# Shaping a minibinder for a DUF3597 protein

The target is a bacterial DUF3597 domain-containing protein, possibly represented here by a single domain. Its binding site is a mostly helical, leucine-rich surface bordered by charged side chains and loops.

Target sequence: MLNDLAAKNPQQLNWRTSIVDLLKLLDLDSSLHARQGLADELHYTGDKNDSASMNIWLHKQVIKKLEENGGKVPADLKD

Starting minibinder, 77 residues: SRRRRLRRLIRRVRRRLRRHSGFAYKMFERVARRAERGEEDDEDIRKIFLFLYLLFSDLIPSDVRDDLAALIIVLAQ

Structure prediction before any mutation:
């Protein structure tokens, strides 16, 4: 799924490790405000002022949701 | 027609999701407008709706989830 979209995008987005790049790949709102809103929806309890830590957590949670909720997760997204 | 069925499903999800989650609604709405314009490959749009489905599946009511799944299926046809 995500590999196919990445192949069509002329920018080299690192969606495998970056929540911002993943959202950009999908042309979704990748702003700090949008990421903070997503963190709230997913019940982040960390420091939203530490955006680097929040973004790492967000990326892990998004991948976790994709895996838990029934799609095949591409092997290159595992550890 | 397929396009008419797509528009009906988008309208139904739009209405139901707005009542349950403001944030999920905003994400859905951005993709829904792209689908309605018809300027992108339907398979690319389907993959983005599938992403939203998987991301929010346990956060939205089953009737909204079922409508979103039906939308994804229509785009695959």
């Amino acid at each position: 799924m995500l590999n196919d979209l990445a192949a069509k995008n002329p920018q080299q987005l690192n969606w495998r490790t970056s929540i911002v790049d993943l959202l950009k790949l999908l042309d979704l709102d990748s702003s700090l405000h949008a990421r903070q809103g997503l963190a709230d929806e997913l019940h982040y309890t960390g420091d939203k002022n530490d955006s680097a830590s929040m973004n790492i957590w967000l990326h892990k949670q998004v991948i976790k949701k994709l895996e838990e909720n029934g799609g095949k997760v591409p092997a290159d997204l595992k550890d | 027609s397929r396009r008419r069925r797509l528009r009906r499903l988008i309208r139904r999800v739009r209405r139901r999701l707005r009542r349950h989650s403001g944030f999920a609604y905003k994400m859905f709405e951005r993709v829904a407008r792209r689908a309605e314009r018809g300027e992108e490959d339907d398979e690319d749009i389907r993959k983005i709706f599938l992403f939203l489905y998987l991301l929010f599946s346990d956060l939205i009511p089953s009737d909204v989830r079922d409508d979103l799944a039906a939308l994804i299926i229509v785009l695959a046809q």

At the start, binder helix 3 lays F51, L54 and L55 against the target's hydrophobic surface, while helix 2 reaches the loop around target D27 and the helix carrying target L38.

All structures are computed, and every outcome reflects a model's rating of the predicted interface rather than a measurement. Each candidate makes one or more swaps in the baseline, the best binder so far.

## The acidic loops and the helix 3 edge

What does M27Y/I73R do to the starting design?

It is predicted to boost binding and becomes the baseline. On helix 2, methionine only grazes target L28, whereas tyrosine lies against target L23, L28 and D29 and hydrogen-bonds to the D29 backbone. On helix 4, arginine replaces an isoleucine with no steady partner, forming a salt bridge to target D76 and touching L77 beside it. Either swap could supply the gain.

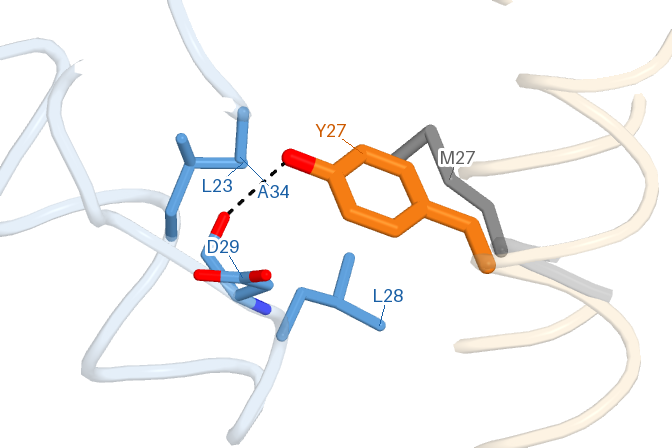
M27Y near target L23, L28, D29 and A34, with the old side chain gray, the new one orange and target residues blue. The close-ups each come from a single predicted structure, whose polar contacts are dashed; the discussion ignores those that don't recur across predictions.

How does K47D/R73I fare?

This candidate scores below the baseline and is dropped. Binder position 47 loses its salt bridge to target D4 and its contact with target L5. Position 73 trades the bridge to target D76 for a nonpolar contact with target P74. Either lost charge pair could explain the decline.

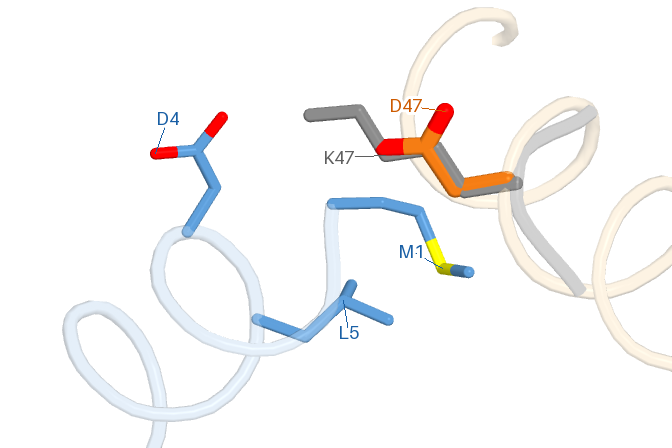
K47D beside target M1, D4 and L5.

What comes of R30E/L54K?

The pair is computed to be favorable, and both swaps are kept. Binder position 30 gives up its salt bridge to target D27 and hydrogen-bonds to the backbone of target D29, despite their like charges. Binder K26 also pairs with that aspartate. At position 54, lysine retains contact with target L66 and V73 and adds G70, plausibly because its long carbon stem can stand in for leucine. The two contributions cannot be separated here.

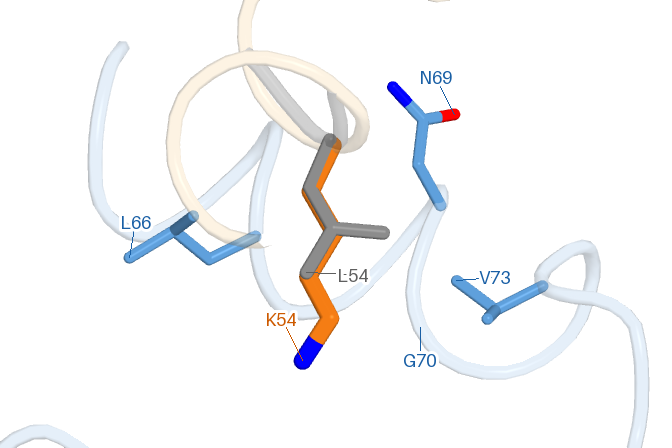
L54K among target L66, N69, G70 and V73.

And if E30V follows?

The result is expected to be a weaker binder, so glutamate stays. Valine has no polar side-chain group and finds no steady partner. The hydrogen bond to the target D29 backbone disappears, as does binder K26's salt bridge, suggesting a looser hold on this loop.

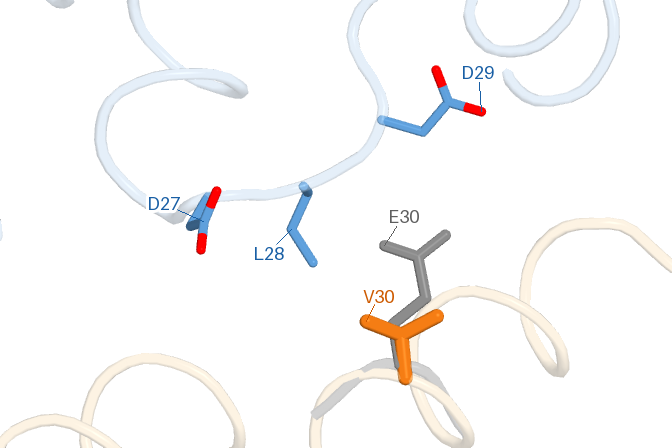
E30V next to target D27, L28 and D29.

What is the effect of S57Y?

It is predicted to be beneficial and joins the baseline. Serine touches only target N69, while the larger tyrosine also reaches target K72. An aromatic ring offers a broad face to a lysine's carbon chain, which probably accounts for the gain.

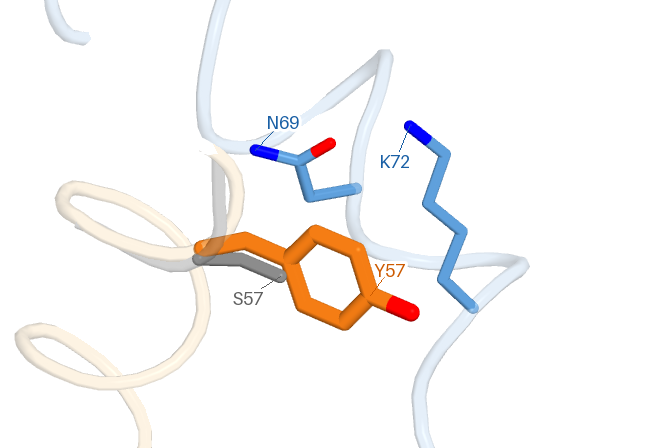
S57Y with target N69 and K72.

Where does R46N/Y57A land?

It scores far below the baseline and is discarded. Asparagine loses the arginine's salt bridge to target D79 and its hydrogen bond to the target L77 backbone. Alanine no longer reaches target K72 and just brushes target N69. Shortening both side chains thus strips contacts from two parts of helix 3 at once.

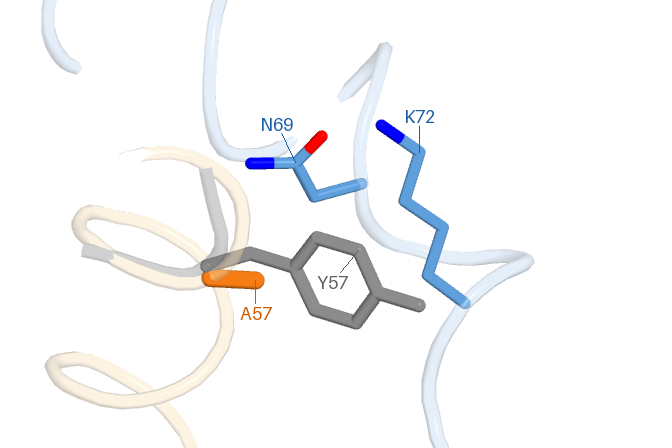
Y57A with target N69 and K72.

## Helix 2 against the target's L38 helix

Does R2K/F23T make a difference?

It is predicted to be neutral, and the baseline stands. Binder position 2 has no steady target contact in either form. Threonine 23 keeps target G37 and L38 but loses A34, while binder residues 23 and 24 gain backbone hydrogen bonds to target E41. These may offset the missing ring and the contacts lost by binder K26 and Y27.

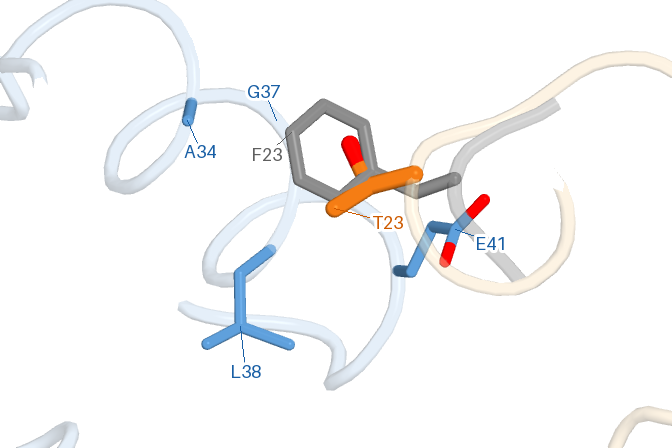
F23T facing target A34, G37, L38 and E41.

What about F23V/R73K?

This candidate scores level with the baseline and is not adopted. Valine allows the same backbone bonds to target E41, so they appear not to need threonine's hydroxyl. Lysine 73 preserves the positive charge and the salt bridge to target D76.

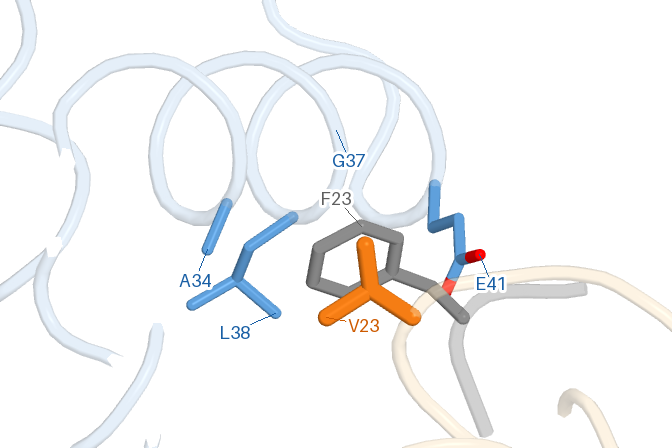
F23V facing target A34, G37, L38 and E41.

## The hydrophobic center and its charged rim

How does the interface respond to K54Y?

The swap is computed to be strongly unfavorable, so lysine remains. Tyrosine touches more of the target, including K78, and binder L50 and Y53 gain contacts with the target's tail. Meanwhile, binder K26 and E30 let go of target D29. The bulky ring may shift how the binder sits, though the contacts do not clearly explain so large a drop.

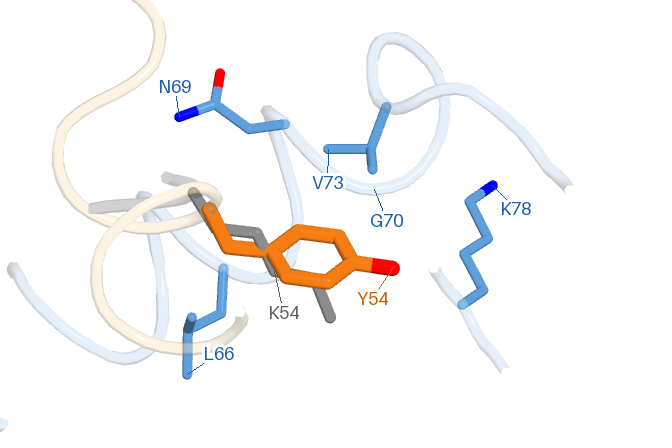
K54Y among target L66, N69, G70, V73 and K78.

What happens with K47N/K54L?

Together they are predicted to diminish binding, and neither is kept. Asparagine still touches target M1 and L5 but cannot form a salt bridge with target D4. Leucine 54 exchanges contact with target G70 for contact with target N69. The result fits a preference for lysine at 54 without isolating it.

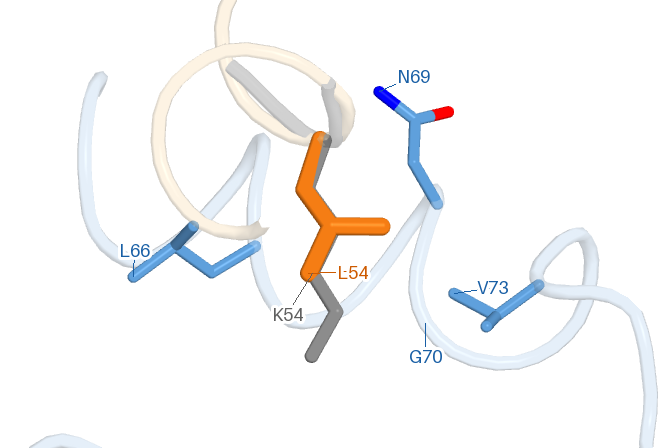
K54L among target L66, N69, G70 and V73.

How does F51Y/L55D turn out?

It is predicted to be severely deleterious and is rejected. In the baseline, binder F51 nestles among target M1, L22, L26, L28, V62 and L66, while binder L55 meets target L42, V62 and K65. The candidate cannot be placed reliably on the target, so its contacts are unknown. Burying a hydroxyl and a carboxylate in this oily patch probably costs too much lost hydration.

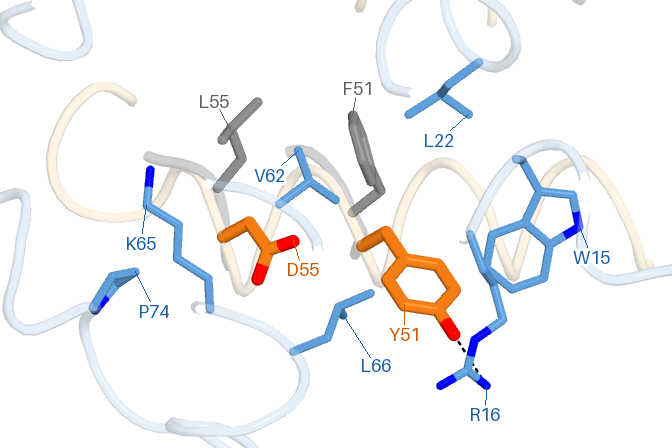
F51Y/L55D with target W15, R16, L22, V62, K65, L66 and P74.

What follows from D58A/R73N?

The candidate is expected to be a weaker binder and is set aside. Alanine removes salt bridges to target K65 and K72, and asparagine loses the one to target D76. Relieving the like-charge encounter between binder D58 and target E68 apparently does not compensate.

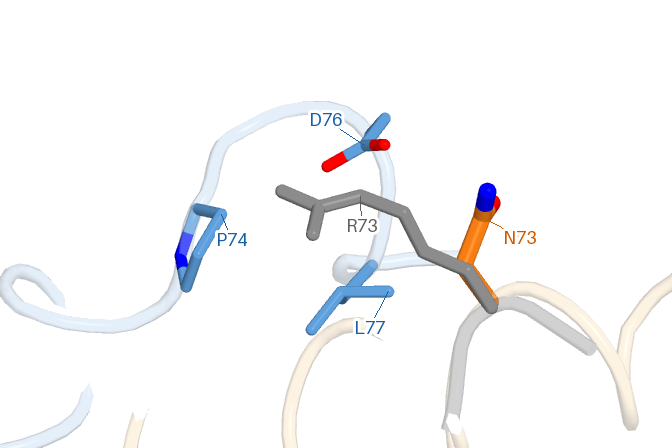
R73N near target P74, D76 and L77.

What does K47D do alone?

It is predicted to be neutral, and lysine is retained. Aspartate loses target L5 and turns the salt bridge with target D4 into a meeting of like charges, so the contacts do not explain this tolerance. The result hints that R73I drives the decline of K47D/R73I, although the baselines differ.

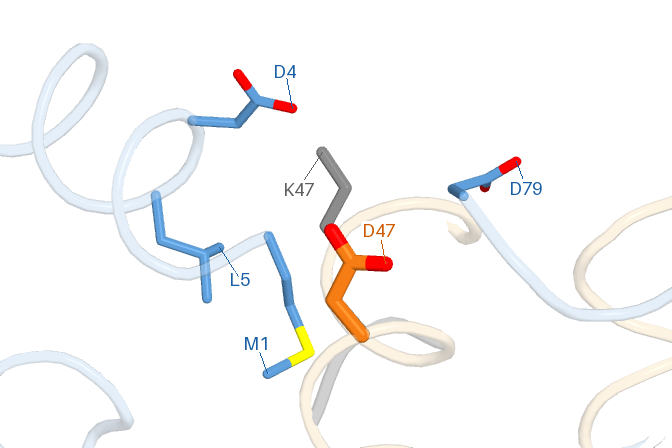
K47D with target M1, D4, L5 and D79.

And K47E/K54A?

This pair scores far below the baseline and goes no further. Glutamate sits near the like-charged target D4, while alanine loses target G70 and V73 but keeps the backbone bond to target N69. Since aspartate is tolerated at 47, the shortened side chain at 54 is the likelier cause.

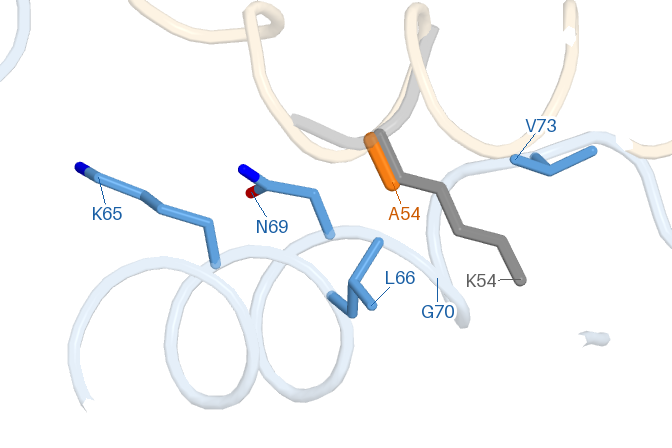
K54A among target K65, L66, N69, G70 and V73.

## The helix 2 face and the target's tail

How does F23T/E43D compare?

It is computed to be favorable and becomes the baseline. Threonine again brings backbone hydrogen bonds from binder residues 23 and 24 to target E41. Binder E43 lies close to the like-charged target D79, whereas the shorter aspartate has no steady contact. Because F23T is neutral alongside R2K, eased repulsion is a plausible source of the gain, alone or together with threonine.

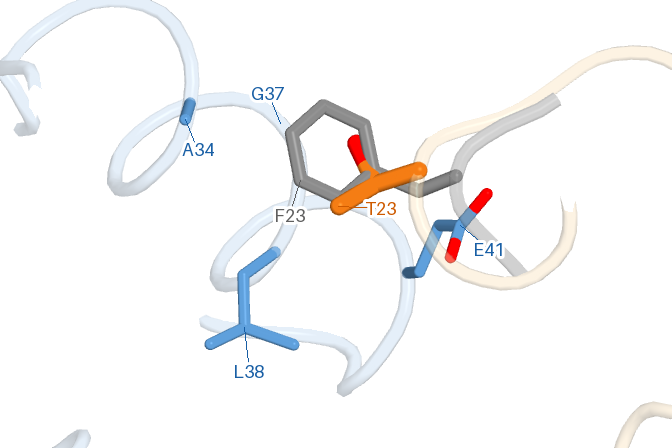
F23T facing target A34, G37, L38 and E41.

What if Y27M restores the original methionine?

Predicted binding is about unchanged, and tyrosine stays. Methionine loses the hydrogen bond to the target D29 backbone and only skims target L23, L28 and L38. Binder T23 and A24 rearrange their contacts around target G37 and E41, which may compensate.

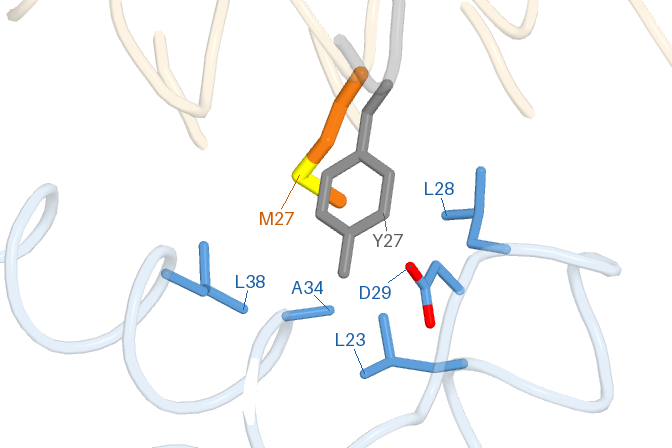
Y27M near target L23, L28, D29, A34 and L38.

Where does R46H leave the design?

It scores about even with the baseline and is not carried forward. Histidine gives up the salt bridge to target D79 but hydrogen-bonds to the target L77 backbone and rests against target K78. One hold on the tail seems to substitute for another.

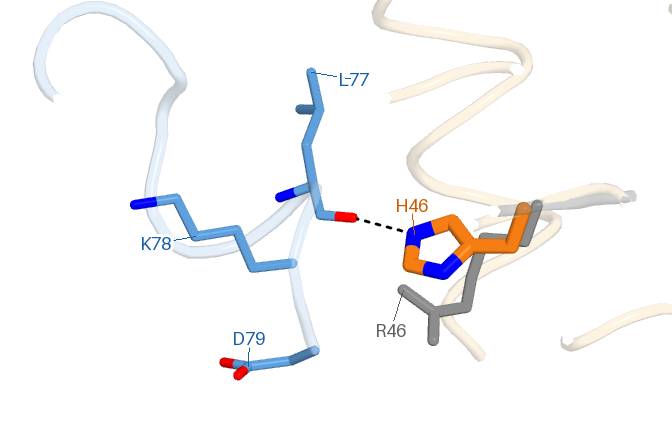
R46H beside target L77, K78 and D79.

What results from L50F/Y53R?

The pair is predicted to diminish binding sharply and is dropped. In the baseline, binder L50 touches target M1 and V73, and binder Y53 leans on the same valine. No trustworthy bound arrangement emerges for the candidate. Phenylalanine may crowd the site, or arginine may bring charge onto a nonpolar surface.

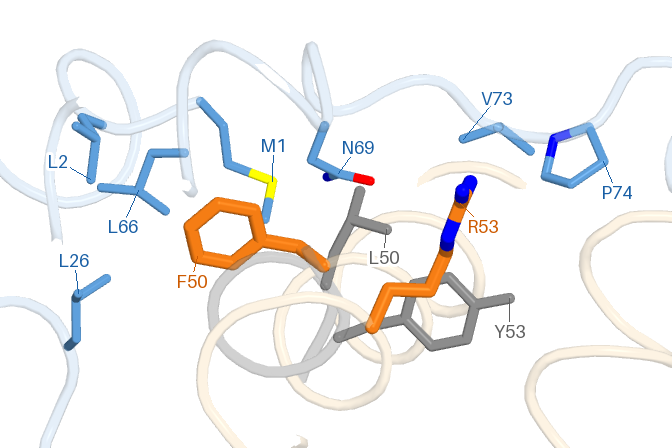
L50F/Y53R with target M1, L2, L26, L66, N69, V73 and P74.

How does Y27M/Y57S perform?

It is computed to be unfavorable, so both tyrosines remain. Methionine again makes only glancing contacts. Serine hydrogen-bonds to target N69 but loses target K72, which also parts from binder D58. Since Y27M alone is neutral on this baseline, the decline points to losing the ring at 57.

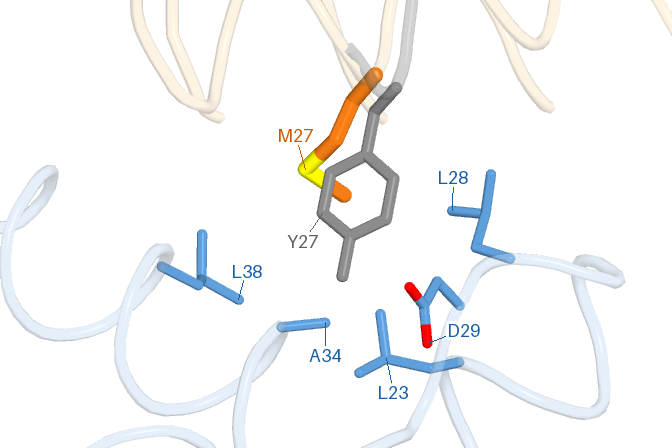
Y27M near target L23, L28, D29, A34 and L38.

## The whole interface

The best design carries F23T/M27Y/R30E/E43D/L54K/S57Y/I73R. It is expected to be a much stronger binder than the start, and its interface is predicted with confidence.

Final sequence: SRRRRLRRLIRRVRRRLRRHSGTAYKYFEEVARRAERGEEDDDDIRKIFLFLYKLFYDLIPSDVRDDLAALIRVLAQ

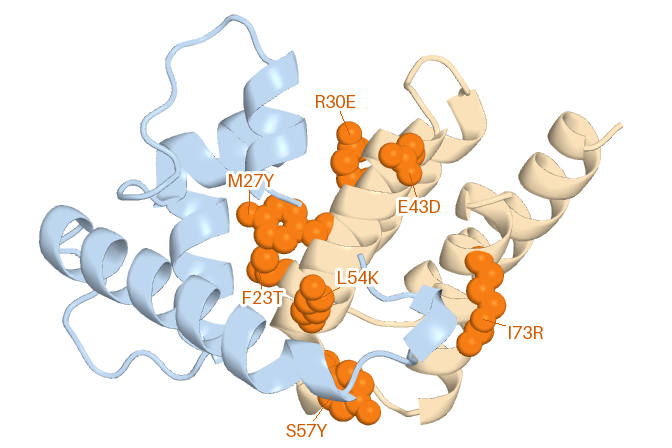
The final complex, with the target pale blue, the binder pale orange and side chains that differ from the start as orange spheres.

The predictions favor a nonpolar center on binder helix 3, with F51 and L55 covering the target's leucine-rich patch and L50 and Y53 against target V73. Beside it, lysine fares best among the residues tried at binder position 54, and tyrosine at 57 extends the interface to target K72.

Around the rim, they favor a positive side chain at binder position 73 facing target D76, and probably an acid at 58 near the target's lysines and the shorter acid at 43. Glutamate is preferred to valine at 30. Binder positions 23, 27, 46 and 47 each tolerate some change.

The changes to avoid, by these predictions, are added polarity or charge in the center, a bulky ring or probably a tiny side chain at 54, a small residue at 57, and removing the salt bridges at 58 and 73 together.